A nanobody against a coral Roadblock/LAMTOR2 domain

The starting design is a nanobody that lies across helices, strands and loops of a Roadblock/LAMTOR2 domain-containing protein from Scleractinia. All structures and binding effects here are model predictions, and experiments might show otherwise.

Target: MDDLDVQAFQASVSKTDVERVLRRIQSHQGVIALMVTNRDGLILRSNLDLNTTRLYAVQYQSLINMTRSAVRELDPQNELCFIRVRNKRHEIMVAPTEDLVLIVVQLIGNVTESVQEAVFE

Starting design: EVQLQASGGGLVQAGGSLRLSCAASGRTSSIVRMAWFRQAPGKEREFVTAIWASNDIPSYTDSVKGRFTISRDNAKNTVYLEMNSLKPEDTAVYYCATVLVYYNSNSNRVKDEIYWGQGTQVTVSS

Predicted structure:
């Protein structure tokens, strides 16, 4: 998933447009999770089980709030567009809109390589 | 852990059809996506198709669109690949793969894992 997919989701305000964009994102072979919440963290859509979705929703809602505040502190006329979090295994895109938050988790690298989580995790 | 059992491969003439199946057992409630990959002799393993377990939305590589159909049996954790209008270039070992995403309460961490089946040979003769 790339910045164009994030921008398309943010530009879509209708459920019909949102569904088309979500299907395109889900077609990427490296995407392993897609979740949509409202502004308050209520889960509207998820490809994951409820417990795992709740963990993502809670943690990234907090991140959004902190990041939005940081952006506005530096320039009150600016707005947060999206957050990209890259860690050792994943790239996570978080795209807030006025009403919705999209969270997408994708693997870094080639999916055809057999990547297993380390025992220590 | 997930175990995958793939079947349905074989020899078929060009223009023919085959149906592959892949049954998953074990920790199947954490499966979020099931996929088929293939590897032709001398080539790297490539993506063919996948389906989301939550909503059955499929995706296909361009070379198989319109000819291959992925489907899933909701009750059996089994994915199917219907291959129609087969061409010699479809000759490969076909691998079933599953992606799991779950919360591990012992480590307090979200984990993702990919498991691979042994593969099944598909040979398309002219």
């Amino acid at each position: 998933m790339d910045d164009l997919d994030v921008q398309a989701f943010q530009a879509s305000v209708s459920k019909t447009d949102v569904e088309r964009v979500l299907r395109r994102i889900q077609s990427h072979q490296g995407v392993i999770a897609l979740m949509v919440t409202n502004r308050d963290g209520l889960i509207l859509r998820s490809n994951l089980d409820l417990n795992t979705t709740r963990l993502y929703a809670v943690q990234y809602q907090s991140l959004i709030n902190m990041t939005r505040s940081a952006v506005r502190e530096l320039d009150p006329q600016n707005e947060l567009c999206f957050i990209r979090v890259r860690n050792k295994r994943h790239e996570i895109m978080v795209a807030p809109t006025e009403d919705l938050v999209l969270i997408v988790v994708q693997l870094i690298g080639n999916v055809t390589e057999s990547v297993q989580e380390a025992v220590f995790e | 852990e997930v175990q995958l059992q793939a079947s349905g491969g074989g020899l078929v003439q060009a223009g023919g059809s085959l149906r592959l199946s892949c049954a998953a057992s074990g920790r199947t409630s954490s499966i979020v996506r099931m996929a088929w990959f293939r590897q032709a002799p001398g080539k790297e393993r490539e993506f063919v198709t996948a389906i989301w377990a939550s909503n059955d939305i499929p995706s296909y590589t361009d070379s198989v669109k319109g000819r291959f159909t992925i489907s899933r049996d909701n009750a059996k954790n089994t994915v199917y690949l219907e291959m129609n209008s087969l061409k010699p270039e479809d000759t490969a070992v076909y691998y079933c793969a599953t992606v799991l995403v779950y919360y591990n309460s012992n480590s307090n961490r979200v984990k993702d894992e990919i498991y691979w089946g042994q593969g099944t040979q598909v040979t398309v003769s002219s």

Numbering is sequential along each chain, without an antibody scheme. The binder's R33, in CDR1, hydrogen-bonds to the target backbone at Q26, H28 and V31. In CDR2, W52 lies against the target's Q26, V31, I32 and N47. CDR3 spans the target's I32, L48, T52, L55, Y56 and H90, while framework residues meet Q29 and T112. Each variant changes the parent, the best design so far, and is compared with it.

Q: What does S54L+V110T do?

A: Predicted affinity is much lower, and the binder cannot be placed reliably. In the parent, S54 hydrogen-bonds to target N47, and V110 rests against target T52 and Y56. Leucine lacks serine's hydroxyl and threonine makes a hydrophobic contact more polar, so either could be responsible.

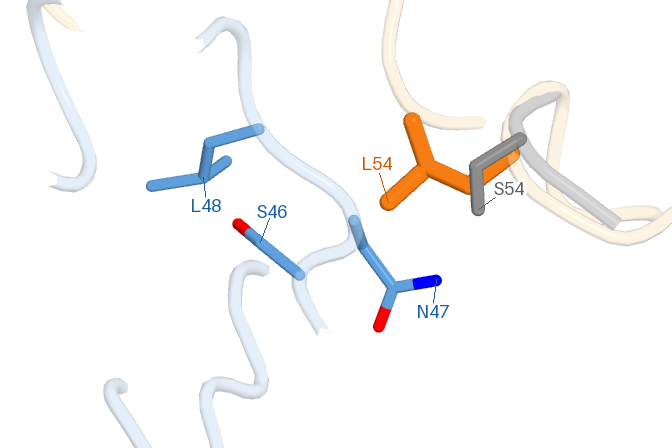
S54L is overlaid on the parent's pose near target S46, N47 and L48, with the old side chain gray, the new orange and target residues blue. The close-ups each come from a single predicted structure, whose polar contacts are dashed; the text follows the consensus of the predictions, so the two can differ.

Q: How does R33N+R109K fare?

A: Again predicted affinity is much lower, with no trustworthy pose. Binder R109 only grazes target E121, and lysine keeps its charge. R33N is the likelier cause, since asparagine is probably too short to reproduce arginine's bonds to the target backbone.

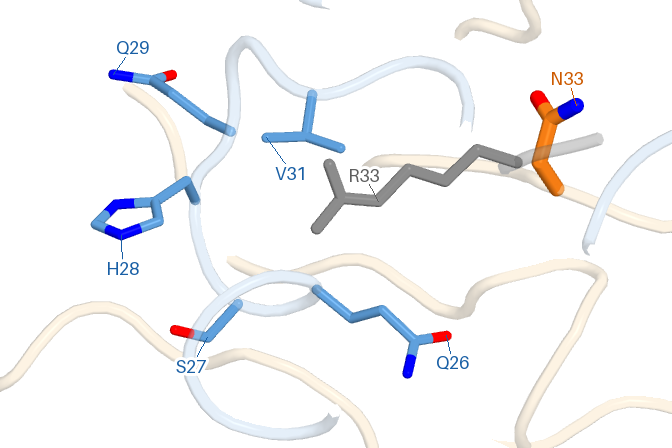
R33N is overlaid on the parent's pose beside target Q26 through Q29 and V31.

Q: What about V32A in CDR1?

A: This gives much lower predicted affinity. Valine brushes target I32, N47 and L48; alanine brushes only I32, and the binder shifts. Such light contacts hardly explain the loss, though valine may help hold the loop in shape.

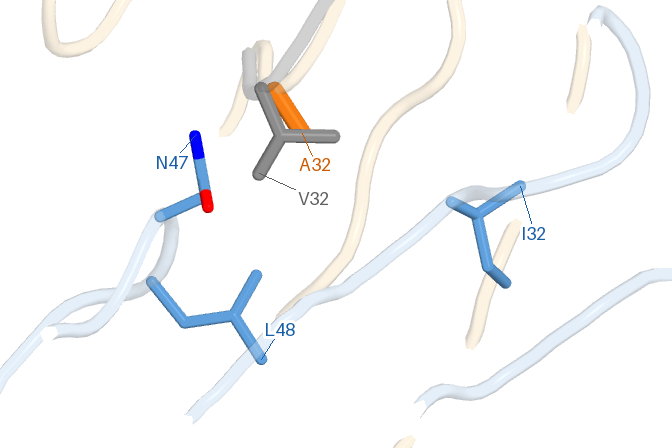
V32A is shown with target I32, N47 and L48.

Q: What comes of I57L+D112V?

A: Predicted affinity is higher, and this becomes the parent. In CDR2, L57 settles against the target's helical R23 and Q26, which isoleucine only skimmed. In CDR3, V112 gives up aspartate's bonds to target R89 and H90, including the R89 salt bridge, but still contacts I32 and H90. A nonpolar group may suit I32 better than a charge does, although either change could supply the gain.

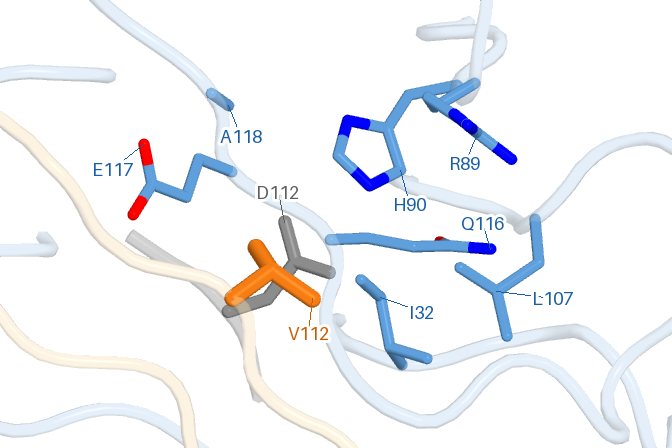
D112V is shown among target residues including I32, R89 and H90.

Q: And S54D+I114E?

A: The variant has much lower predicted affinity. D54 touches target N47 without serine's hydrogen bond. E114, in CDR3, keeps target L107 and adds V111, bringing a charge to hydrophobic side chains. The pose moves, and binder R33 trades its bonds to Q26 and H28 for one to Q29.

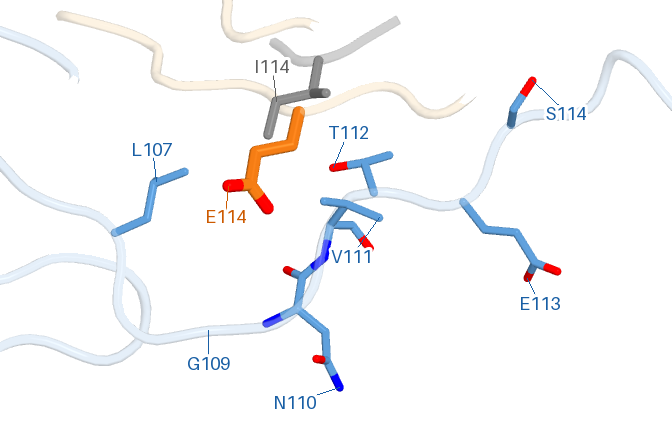
I114E is shown near target L107 and G109 through S114.

Q: What happens with S54G+I114L at the same positions?

A: Predicted affinity is lower. Glycine has no lasting target contact, and leucine leaves target L107, merely brushing V111 and V115. Binder N55 also loses its bond to Q26. Thinner contact at either site could account for the decline.

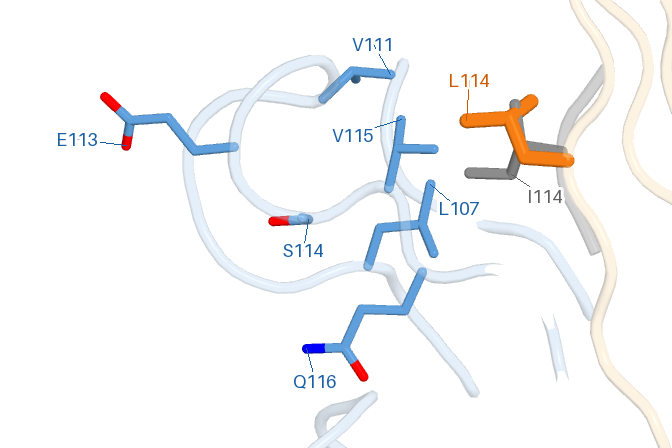
I114L is shown with target residues including L107, V111 and V115.

Q: Where does S54I+Y103F lead?

A: It leads to much lower predicted affinity and no dependable pose. Binder Y103 lies against target L55 and bonds to T52 through its backbone, both of which phenylalanine could in principle preserve. Suspicion falls on losing serine's bond to N47, though no variant changes S54 alone.

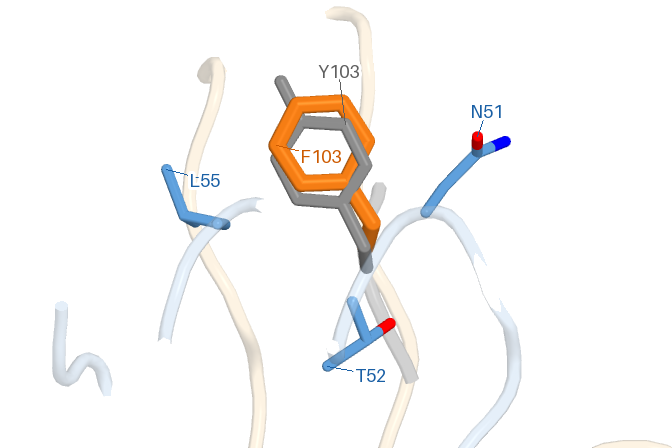
Y103F is shown beside target N51, T52 and L55.

Q: What does S59V do in CDR2?

A: Predicted affinity comes out lower. Valine still touches target S27 but loses the backbone bond that serine makes in this parent. Binder R33 and N55 lose their bonds to Q26, and S54 its bond to N47, suggesting that the branched side chain disturbs the surrounding polar network.

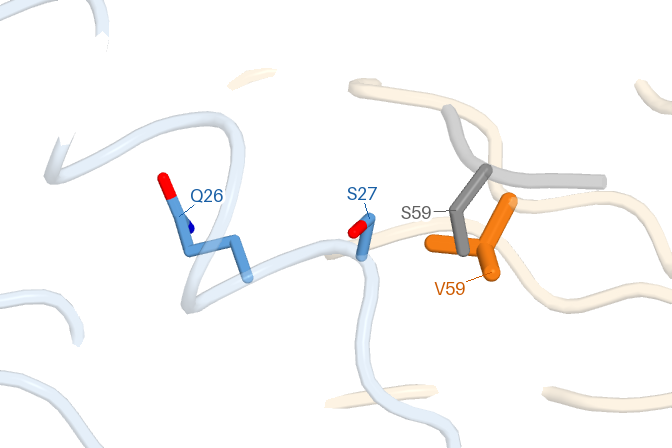
S59V is shown with target Q26 and S27.

Q: How about S59Q+R109Y?

A: Here predicted affinity is much lower. Glutamine, though polar, also touches target S27 without bonding to it. Tyrosine gives up this parent's salt bridge from R109 to target E121 and finds no stable partner. The R33 bond to Q26 and the S54 bond to N47 disappear too, and both changes may contribute.

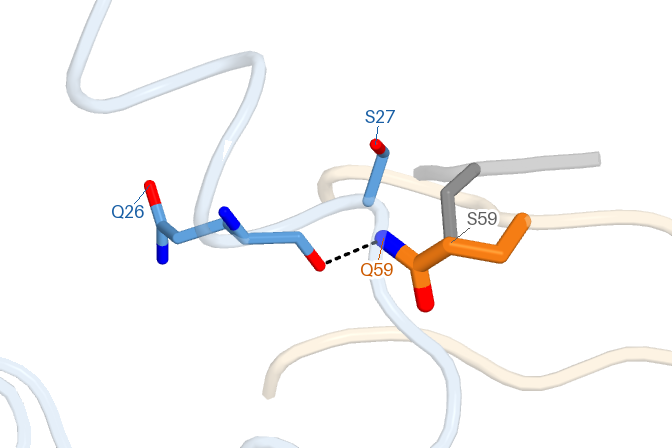
S59Q is shown with target Q26 and S27.

Q: What does I114E do alone?

A: By itself it makes predicted affinity much lower. Glutamate leaves target L107 for V111, bonding to its backbone, while binder R33 again loses Q26 and H28. The new bond apparently cannot repay the lost hydrophobic contact, and this change could suffice to explain the S54D+I114E result.

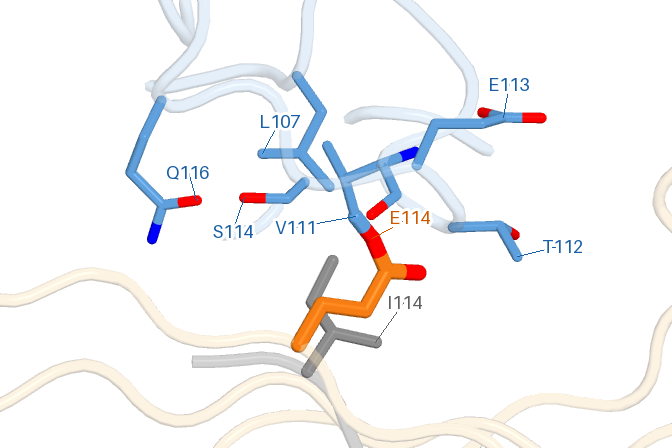
I114E is shown with target L107, V111 through S114 and Q116.

Q: What follows from S59R+Y102V?

A: Predicted affinity is much lower, and the placement is uncertain. Binder Y102 only grazes target D49 and T52, though it may support CDR3. Arginine may crowd target S27, which fits the other larger replacements for S59, but the two effects cannot be separated.

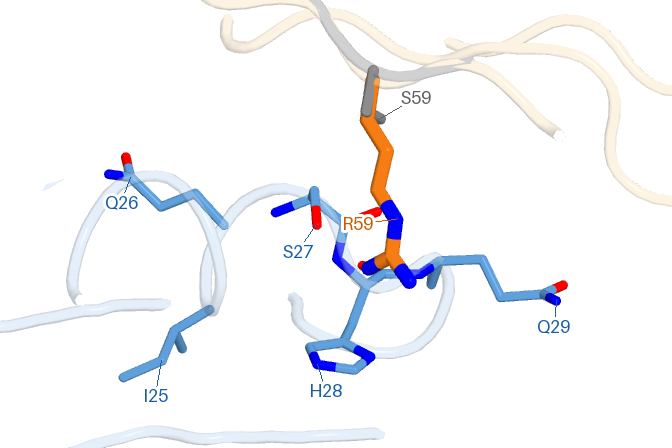
S59R is overlaid on the parent's pose near target I25 through Q29.

Q: What about Y103R+V110F in CDR3?

A: The pair has much lower predicted affinity. R103 keeps target L55 but loses the backbone bond to T52. F110 adds L55 to valine's contacts with T52 and Y56, while binder N55 loses its bond to Q26. The bulkier ring or the added charge may unseat the loop from this helix.

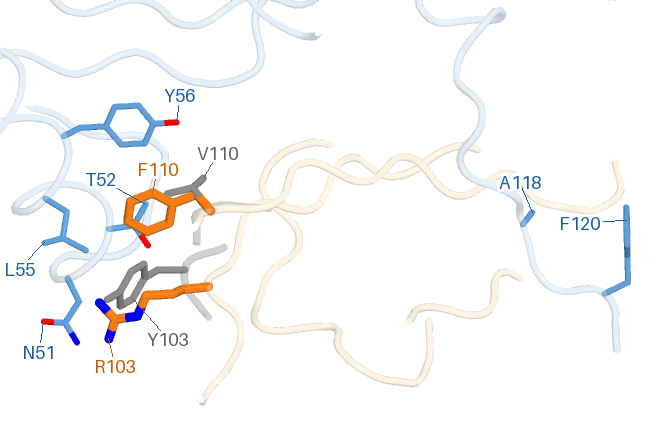
Y103R+V110F is shown with target residues including T52, L55 and Y56.

Q: How does W52Y compare?

A: Its predicted affinity is lower. Tyrosine keeps the bond to the target's Q26 backbone and adds one to V31, but loses tryptophan's close fit against V31, A33 and N47. Nearby bonds from binder R33, S54 and N55 are lost as well. The larger ring probably fills this site better.

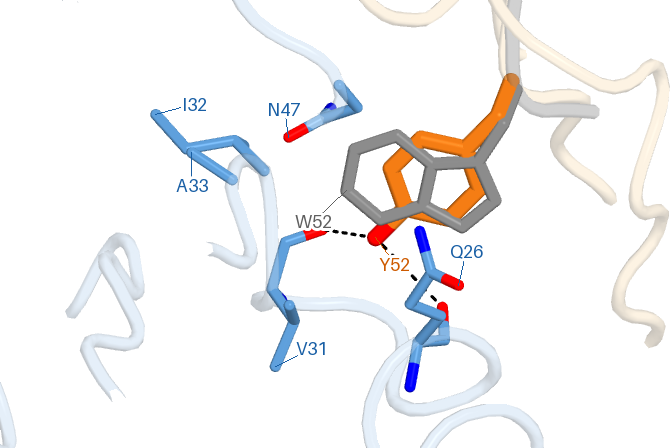
W52Y is shown with target Q26, V31, I32, A33 and N47.

Q: What is the effect of V112I+I114Y?

A: Predicted affinity is higher, so both changes carry forward. Isoleucine keeps valine's contacts with target I32 and H90. Tyrosine retains target L107, adds V115 and H90, and hydrogen-bonds to H90. An uncharged ring with a polar tip plausibly suits this mixed surface, though its share of the gain is not isolated.

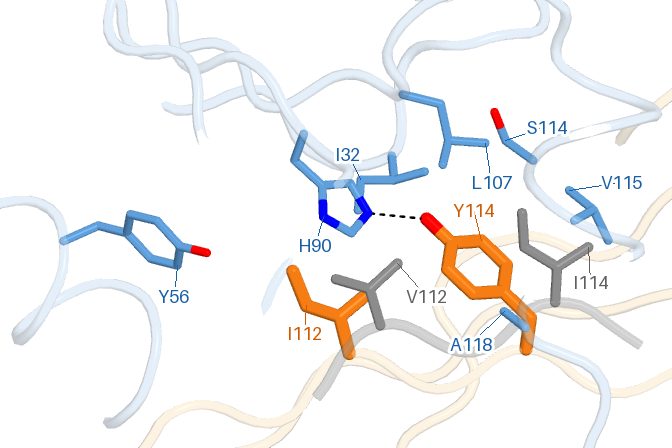
V112I+I114Y is shown with target residues including I32, H90, L107 and V115.

Q: And Y103Q?

A: With higher predicted affinity, it becomes the parent. Glutamine keeps the backbone bond to target T52 and the contact with L55, and binder N108 and V110 now reach L55 too. A slimmer, neutral side chain may let the loop settle closer, although V110 also reaches L55 in some losing variants.

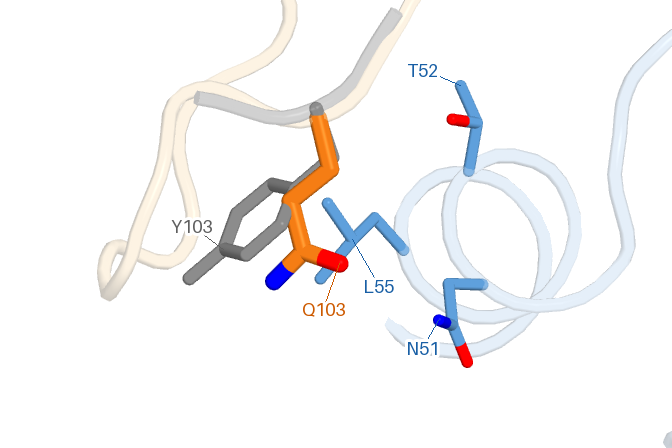
Y103Q is shown beside target N51, T52 and L55.

That variant is the best overall. It differs from the start by I57L+Y103Q+D112I+I114Y, with much higher predicted affinity and a confidently modelled interface.

Final design: EVQLQASGGGLVQAGGSLRLSCAASGRTSSIVRMAWFRQAPGKEREFVTAIWASNDLPSYTDSVKGRFTISRDNAKNTVYLEMNSLKPEDTAVYYCATVLVYQNSNSNRVKIEYYWGQGTQVTVSS

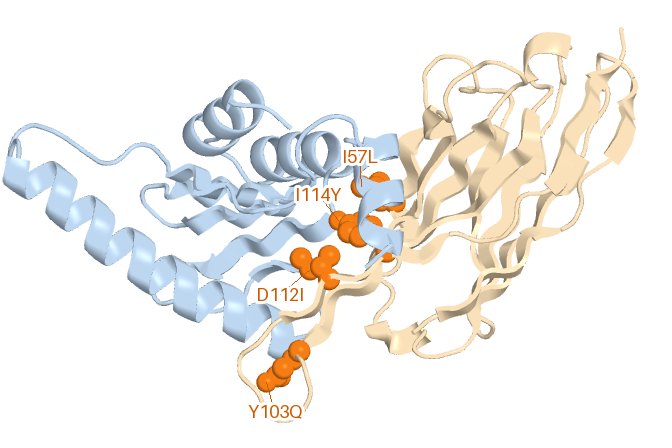
The final complex is shown with the target pale blue, the binder pale orange and side chains that differ from the start as orange spheres.

What does this target want from a binder? Around its Q26 to V31 stretch and N47, the predictions favor a long hydrogen-bond donor at binder position 33, tryptophan at 52 and small, polar serines at 54 and 59, with valine kept at 32. Leucine at 57 fits against target R23 and Q26.

At the target's I32, H90 and L107, they favor a branched hydrophobic residue at binder position 112 and tyrosine at 114, though support for these and for L57 comes from paired changes. Along the helix bearing T52, L55 and Y56, they favor glutamine at 103, its backbone bond intact, alongside valine at 110.

The predictions argue against glutamate at 114, smaller side chains at 32 or 52, and larger ones at 59. Above all, they favor keeping the binder's hydrogen bonds to target Q26 and N47, whose loss repeatedly accompanies lower predicted affinity even when new contacts form elsewhere.